Target, a SnoaL-like domain protein from Phaeobacter: MKNHERLYTWFHDVWINGRTELIEPMFHPDLNMKGPLHGAVTAAEDYAEVVMTLKARLTGLELEKTHGLDDGNLSCVRIHVTGTGFGGAGPLDYFGVLVVEFKDGQIRDFLSNFDYVTMLEQLGQLPPECLPICMTGERLIWASDAGKSGSSPDDERAQTPAQRT

Starting minibinder, 67 residues: MLEYEGPNVRIRITPVDEDKFYSTIELFNEKGERVPVYVFEVKNYTDEKADFFFSYGIRVGEEYEKR

Structure prediction before any mutation:
């Protein structure tokens, strides 16, 4: 079995078949995590938490490997993700890539880079077209901050009844 | 300031200063309760940008109604 086939089979087993016990054995002790969530996910148990947390919000997740490539110890798969969220959210239709380095048959370097912006738009958690709108220089801001643009950082304090008139 | 109020969305274009505006999109559920609020801070005001965010907000409201 080619490495990219083994990688995809593992990924499918984890995400589709719920086989989260397969995560830790697949990860090399010297694992280095990369991708949009790398700051929050640094170990096998963190990744298992991500899988369980995302799956809890989904009802009809499907995966298809569209491309697989190997170059020595490096493996890459491109994955098409379709599905639905709870409450009829979605449908999901987005892509991602895994780029991994194998050492001793285990993943030592794990890049997971999926189009989470599109996923969050499809789930209704971000406004539609958020990415292209922001890429032209616009900012999505907190509603509480809308009154503070062009203002001093201190405007919300100080208007106590103790003011001296 | 430009405003639109429909059954599923309220859109406001609110000037911040001479060059910026907020585009506020408030969505409402079938009970009329406000649920999501999206605010974009937009620089370099043009009539075309204001028209885009007005039309965009209407489209967002229409798609939200279908859910």
């Amino acid at each position: 079995m080619k490495n990219h086939e083994r990688l995809y089979t593992w990924f499918h087993d984890v995400w589709i078949n719920g086989r989260t016990e397969l995560i830790e054995p697949m990860f090399h002790p010297d694992l280095n995590m990369k991708g949009p969530l790398h700051g929050a996910v640094t170990a096998a148990e963190d990744y298992a938490e991500v899988v369980m947390t995302l799956k809890a919000r989904l009802t009809g997740l499907e995966l298809e490997k569209t491309h697989g490539l190997d170059d020595g110890n490096l493996s890459c798969v491109r994955i098409h993700v379709t599905g639905t969220g709870f409450g009829g959210a979605g449908p999901l239709d987005y892509f991602g890539v895994l780029v991994v380095e194998f050492k001793d048959g285990q993943i030592r370097d794990f890049l997971s880079n999926f189009d989470y912006v599109t996923m969050l738009e499809q789930l209704g958690q971000l406004p539609p077209e958020c990415l292209p709108i922001c890429m032209t220089g616009e900012r999505l801001i907190w509603a509480s901050d809308a009154g503070k643009s062009g203002s001093s950082p201190d405007d919300e304090r100080a208007q106590t009844p103790a003011q001296r008139t | 300031m430009l405003e639109y109020e429909g059954p599923n969305v309220r859109i406001r274009i609110t000037p911040v200063d001479e060059d910026k505006f907020y585009s506020t999109i408030e969505l409402f559920n079938e009970k009329g309760e406000r649920v999501p609020v999206y605010v974009f801070e937009v620089k370099n005001y043009t009539d075309e940008k204001a028209d885009f965010f007005f039309s965009y907000g209407i489209r967002v409201g229409e798609e939200y109604e279908k859910r």

The binder's fourth strand pairs with the backbone of target Arg139 and Ile141, while its helix lies against target Pro128, Glu129, Ile133 and Glu138. Throughout, residues numbered above 100 belong to the target and the rest to the binder. All structures and effects are computed, and none has been confirmed by experiment. Each candidate is made from, and compared with, the best design so far, called the baseline.

The first candidate has alanine in place of Val39, tyrosine in place of Phe40, leucine in place of Glu41 and asparagine in place of Tyr56. Val39 and Glu41 make the strand pairing, Glu41 forms a salt bridge with target Arg139, and both rings touch Ile133. The predicted effect is negative, and no reliable pose emerges. Lost packing and charge pairing may contribute, but the changes cannot be separated.

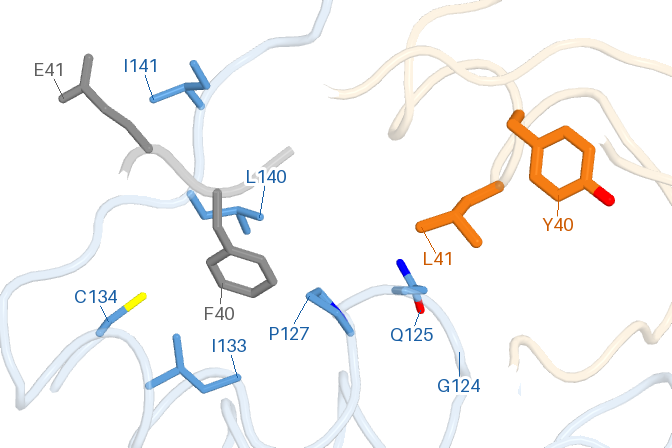
Leucine in place of Glu41 and tyrosine in place of Phe40 near target Ile133 and Ile141, with old side chains gray, new ones orange and target residues blue. The close-ups each come from a single predicted structure, whose polar contacts are dashed; a bond that most other predictions lack is treated as absent in the text.

Leucine in place of Asn8 and lysine in place of Pro36 alter positions with no lasting target contact. This candidate is predicted to bind more tightly and becomes the baseline. In a shifted pose, Lys36 hydrogen-bonds to the backbone of target Gly124, Val37 meets Ala143, and Lys43 nears the like-charged Arg139. Leu8 stays off the target, so relieving the strand of a proline is a plausible, though not isolated, cause.

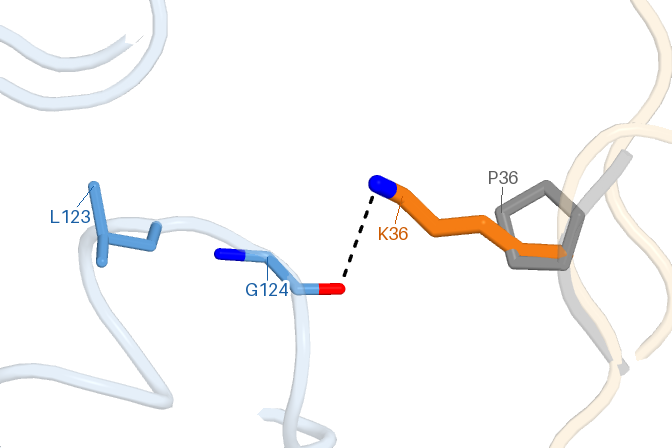
Lysine in place of Pro36, beside target Leu123 and Gly124.

Next come leucine in place of Phe40, which rests against target Pro127, Ile133 and Leu140, and glycine in place of Tyr56, which touches Pro128, Glu129 and Ile133. The pair is expected to hurt greatly. The complex becomes uncertain, perhaps because both rings leave the hydrophobic patch and glycine can loosen a helix.

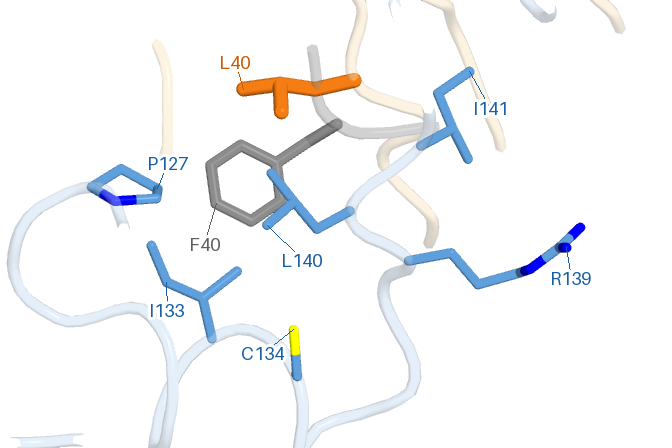
Leucine in place of Phe40, among target Pro127, Ile133 and Leu140.

Tyrosine in place of Val16, which has no steady partner, accompanies valine in place of Lys36, which bonds to target Gly124. Predicted binding is about the same, and the baseline stays. Tyr16 reaches target Ser151 while the Gly124 bond disappears, so these contacts may be minor or may offset each other.

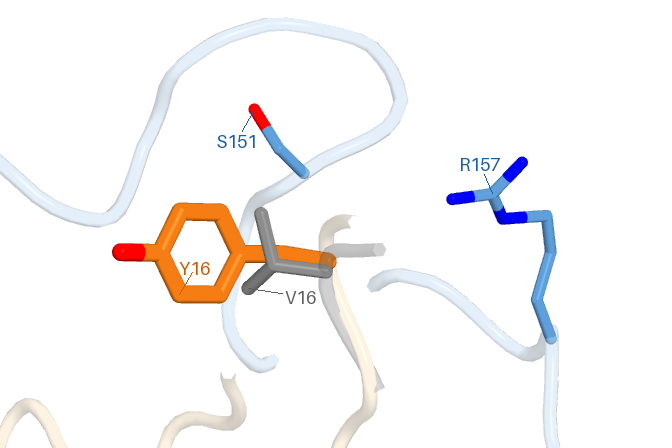
Tyrosine in place of Val16, with target Ser151 and Arg157.

Another candidate has histidine in place of Tyr38 and arginine in place of Phe52. Tyr38 bonds to the target's Gly124 backbone and lies on Leu126 and Pro127, and Phe52 touches Ile133. The computed effect is roughly neutral, and neither change is kept. His38 retains only Pro127, Arg52 has no stable contact, and Phe53 loses Glu138, suggesting that this packing has some slack.

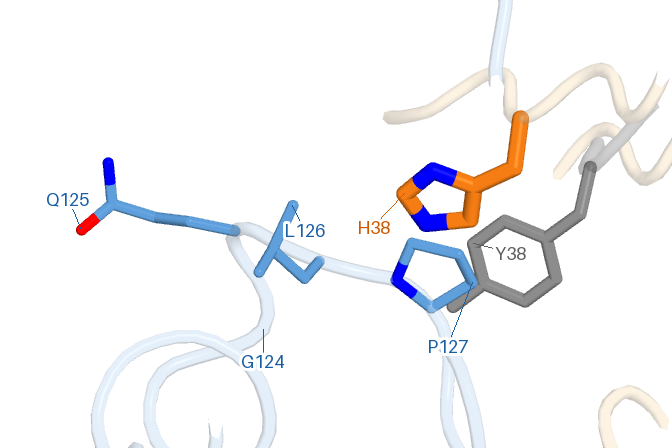
Histidine in place of Tyr38, along target Gly124 to Pro127.

Aspartate in place of Glu41 shortens the partner of target Arg139, and methionine in place of Phe53 replaces a ring lying on Ile133 and Glu138. By the model, this candidate is less likely to bind. Asp41 keeps the same contacts, salt bridge included, while Met53 holds only Ile133. Thinner packing or a less comfortable bridge geometry could be responsible.

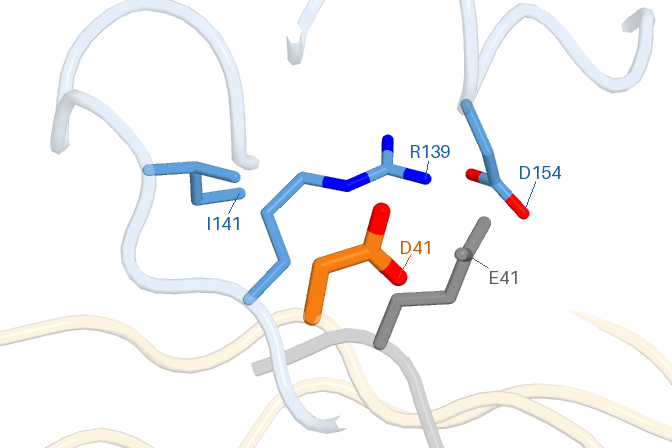
Aspartate in place of Glu41, near target Arg139 and Ile141.

Tyrosine in place of Met1 is combined with histidine in place of both Tyr22 and Phe40, and methionine in place of Phe53. Met1 has no regular contact, Tyr22 touches target Ile141 and Ala146, and both phenylalanines meet Ile133. The set is computed to be strongly unfavorable. No dependable pose results, possibly because polar histidines serve these hydrophobic surfaces poorly.

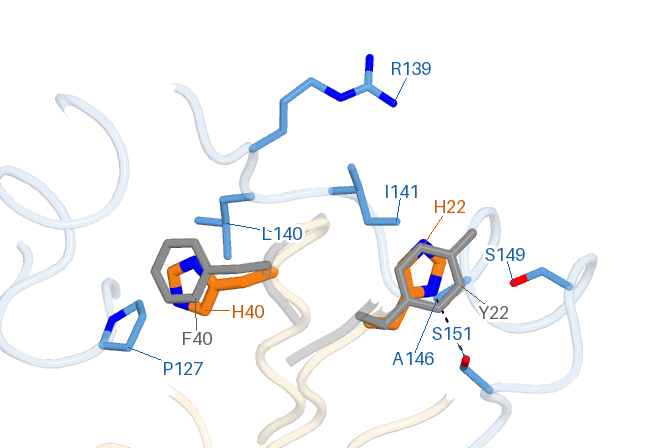
Histidine in place of Tyr22 and Phe40, with target Pro127, Leu140, Ile141 and Ala146.

Histidine in place of Phe28 and asparagine in place of Glu33 change a strand and a loop position, neither steadily touching the target. Predicted binding is essentially unchanged, so the baseline stands. The new residues also find no partner, consistent with positions outside the interface.

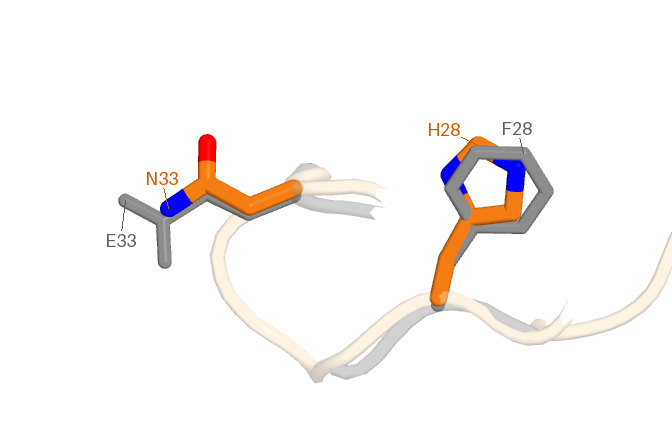
Histidine in place of Phe28 and asparagine in place of Glu33, with no target residue near enough to draw.

The next candidate carries leucine in place of Phe28 and Val37, and methionine in place of Val39 and Lys49. Phe28 is off the interface, both valines touch target Ala143, Val39 pairs with Ile141, and Lys49 forms a salt bridge with Glu138. It is predicted to bind far more weakly and cannot be placed with confidence. Losing two strand-favoring valines, the salt bridge, or both may explain this.

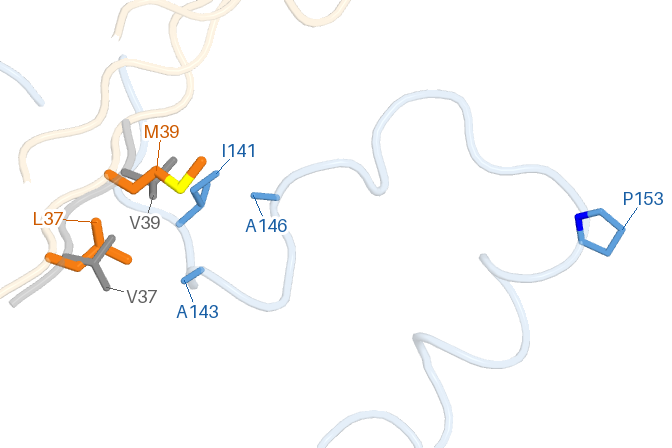
Methionine in place of Val39 and leucine in place of Val37, near target Ile141 and Ala143.

Arginine in place of Tyr38 and glutamine in place of Tyr56 replace rings that together cover target Leu126 to Glu129. The predicted effect is strongly negative. With no trustworthy pose to inspect, one inference is that flexible polar chains cannot match flat rings against the target's two prolines here.

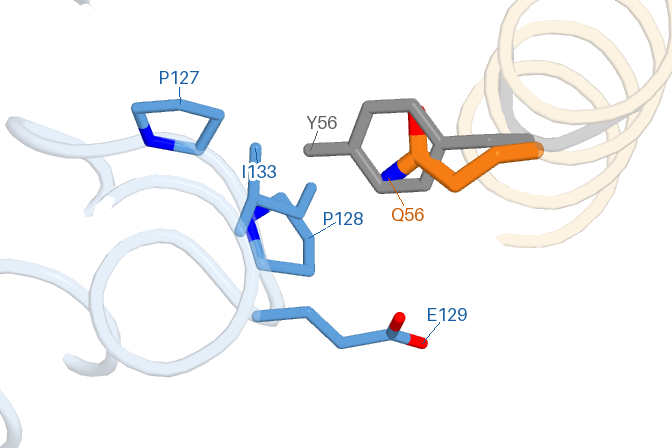
Glutamine in place of Tyr56, beside target Pro128, Glu129 and Ile133.

Phenylalanine in place of Tyr38, a hydrogen-bond partner of target Gly124, comes with histidine in place of Arg59, the salt-bridge partner of Glu129. The pair is expected to make little difference and is not adopted. Phe38 lies on target Gln125, Leu126 and Pro127, while the bonds to Gly124 and the Glu129 bridge vanish. The ring appears to matter more than these polar links.

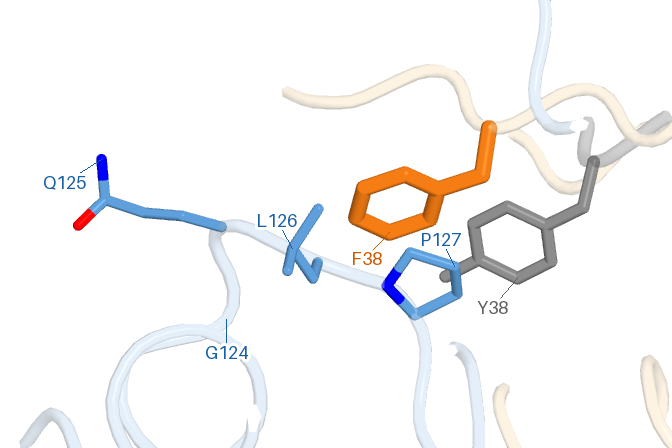
Phenylalanine in place of Tyr38, with target Gln125, Leu126 and Pro127.

Arginine in place of Lys36, isoleucine in place of Val37, asparagine in place of Arg59 and isoleucine in place of Val60 alter contacts with target Gly124, Ala143, Glu129 and Pro128, respectively. The model finds binding about as likely as before, leaving the baseline in place. The conservative replacements keep their partners, and Ile37 adds target Pro153. The Glu129 bridge is lost, again suggesting that it is dispensable.

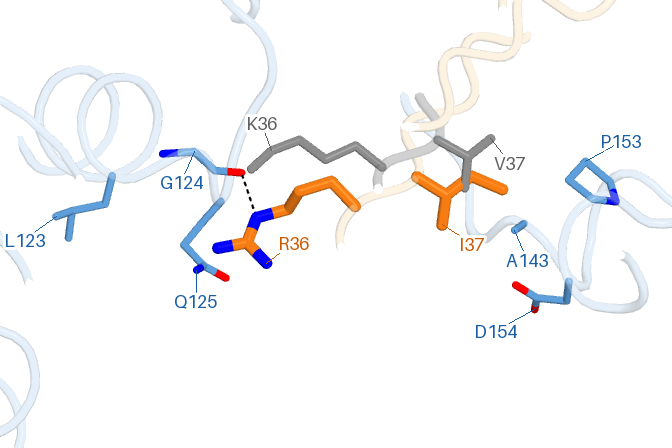
Arginine in place of Lys36 and isoleucine in place of Val37, near target Gly124, Ala143 and Pro153.

Serine in place of Gly6 and aspartate in place of Lys31, both off the interface, join arginine in place of Lys36 and proline in place of Tyr38, both partners of target Gly124. This combination is computed to be highly unfavorable and yields no settled complex. Arg36 was tolerated earlier, so suspicion falls on proline, which removes a ring and can distort a strand.

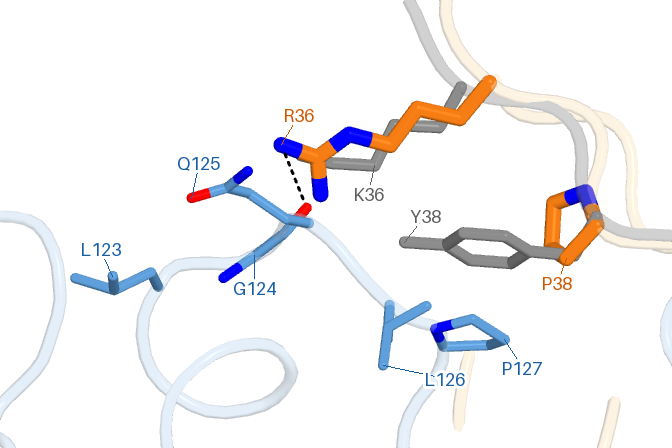
Proline in place of Tyr38 and arginine in place of Lys36, along target Leu123 to Pro127.

Glutamine in place of Met1, at the free terminus, is tried with tryptophan in place of Tyr38, which contacts target Gly124, Leu126 and Pro127. The predicted effect is positive, and both changes enter the baseline. Trp38 lies on Leu126 and Pro127, Gln1 has no steady contact, the Gly124 bonds lapse, and Lys43 moves away from Arg139. The broader ring may cover the target loop better, although the contacts alone do not explain the gain.

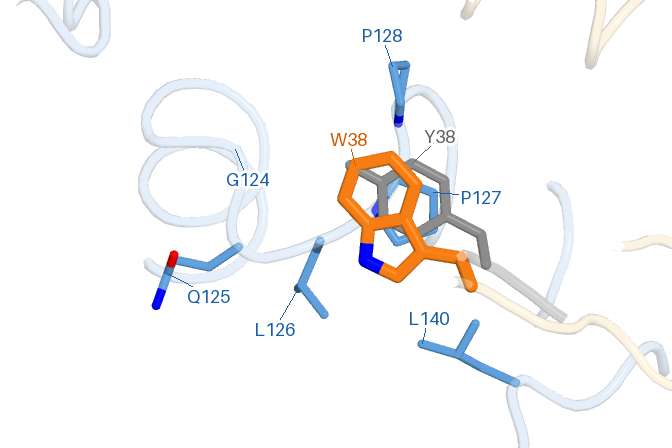
Tryptophan in place of Tyr38, near target Leu126, Pro127 and Pro128.

Threonine in place of Arg12 and Asp17 comes with glutamine in place of Lys36 and tryptophan in place of Phe40. Arg12 grazes target Pro153, Asp17 has no steady partner, Lys36 now only brushes Gly124, and Phe40 meets Pro127, Ile133 and Leu140. The candidate is predicted to bind more tightly and is carried forward whole. Trp40 keeps the old ring's partners and adds target Cys130, Cys134, Glu138 and Arg139, while Gln36 and Trp38 bond to the backbones of Gly124 and Gln125, respectively. Fuller packing by Trp40 is a likely contributor, but it is not tested alone.

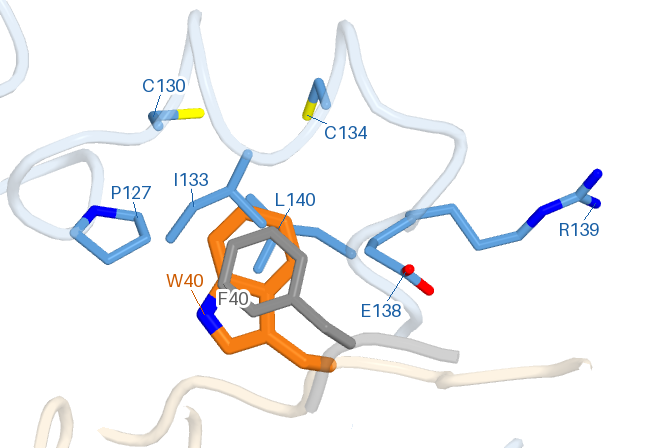
Tryptophan in place of Phe40, among target Pro127, Cys130, Ile133, Cys134 and Leu140.

A further candidate has phenylalanine in place of Tyr22, glutamine in place of Glu41, alanine in place of Asp47 and glycine in place of Ala50. Tyr22 touches target Ile141 and Ala146, Glu41 pairs with Arg139, and the other two lack steady contacts. By the model, it is much less likely to bind, and its placement is unresolved. Neutralizing Glu41 or weakening the helix with glycine could each contribute.

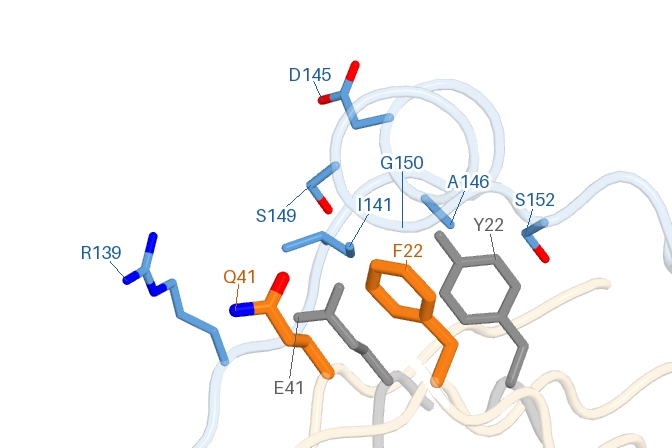
Phenylalanine in place of Tyr22 and glutamine in place of Glu41, near target Arg139, Ile141 and Ala146.

The best design overall carries Gln1, Leu8, Thr12, Thr17, Gln36, Trp38 and Trp40. It is predicted to bind far more tightly than the start, with a confidently modelled interface.

Final sequence: QLEYEGPLVRITITPVTEDKFYSTIELFNEKGERVQVWVWEVKNYTDEKADFFFSYGIRVGEEYEKR

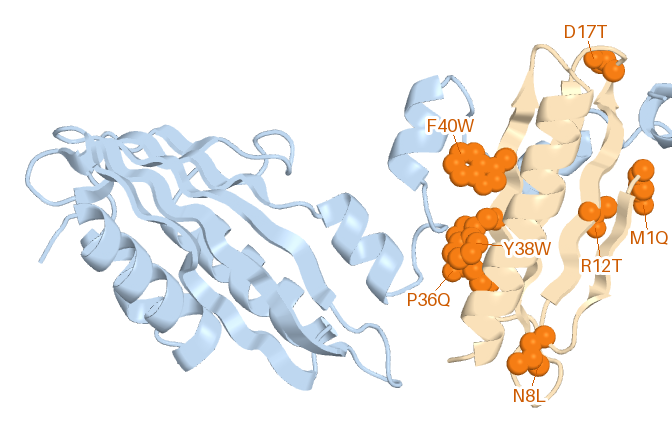
The final complex, with the target pale blue, the binder pale orange and side chains that differ from the start as orange spheres.

For this target, the predictions favor a binder strand that pairs with target Arg139 and Ile141, with valine at 39 and glutamate at 41 for the salt bridge. They favor large aromatic side chains on that strand: Trp38 over target Leu126 and Pro127, and Trp40 among Pro127, Ile133 and Leu140. Around this core, the best design retains Tyr22 against Ile141, Phe53 and Tyr56 against Ile133, and Lys49 opposite Glu138, although these were only changed in combination. Binder position 36 accepts varied side chains, and the contacts of Phe52 and Arg59 appear expendable. The predictions disfavor combinations that put proline or arginine at 38, put smaller or more polar residues at 40, remove the charge at 41, strip the ring from 53 or 56, or introduce glycine into the helix.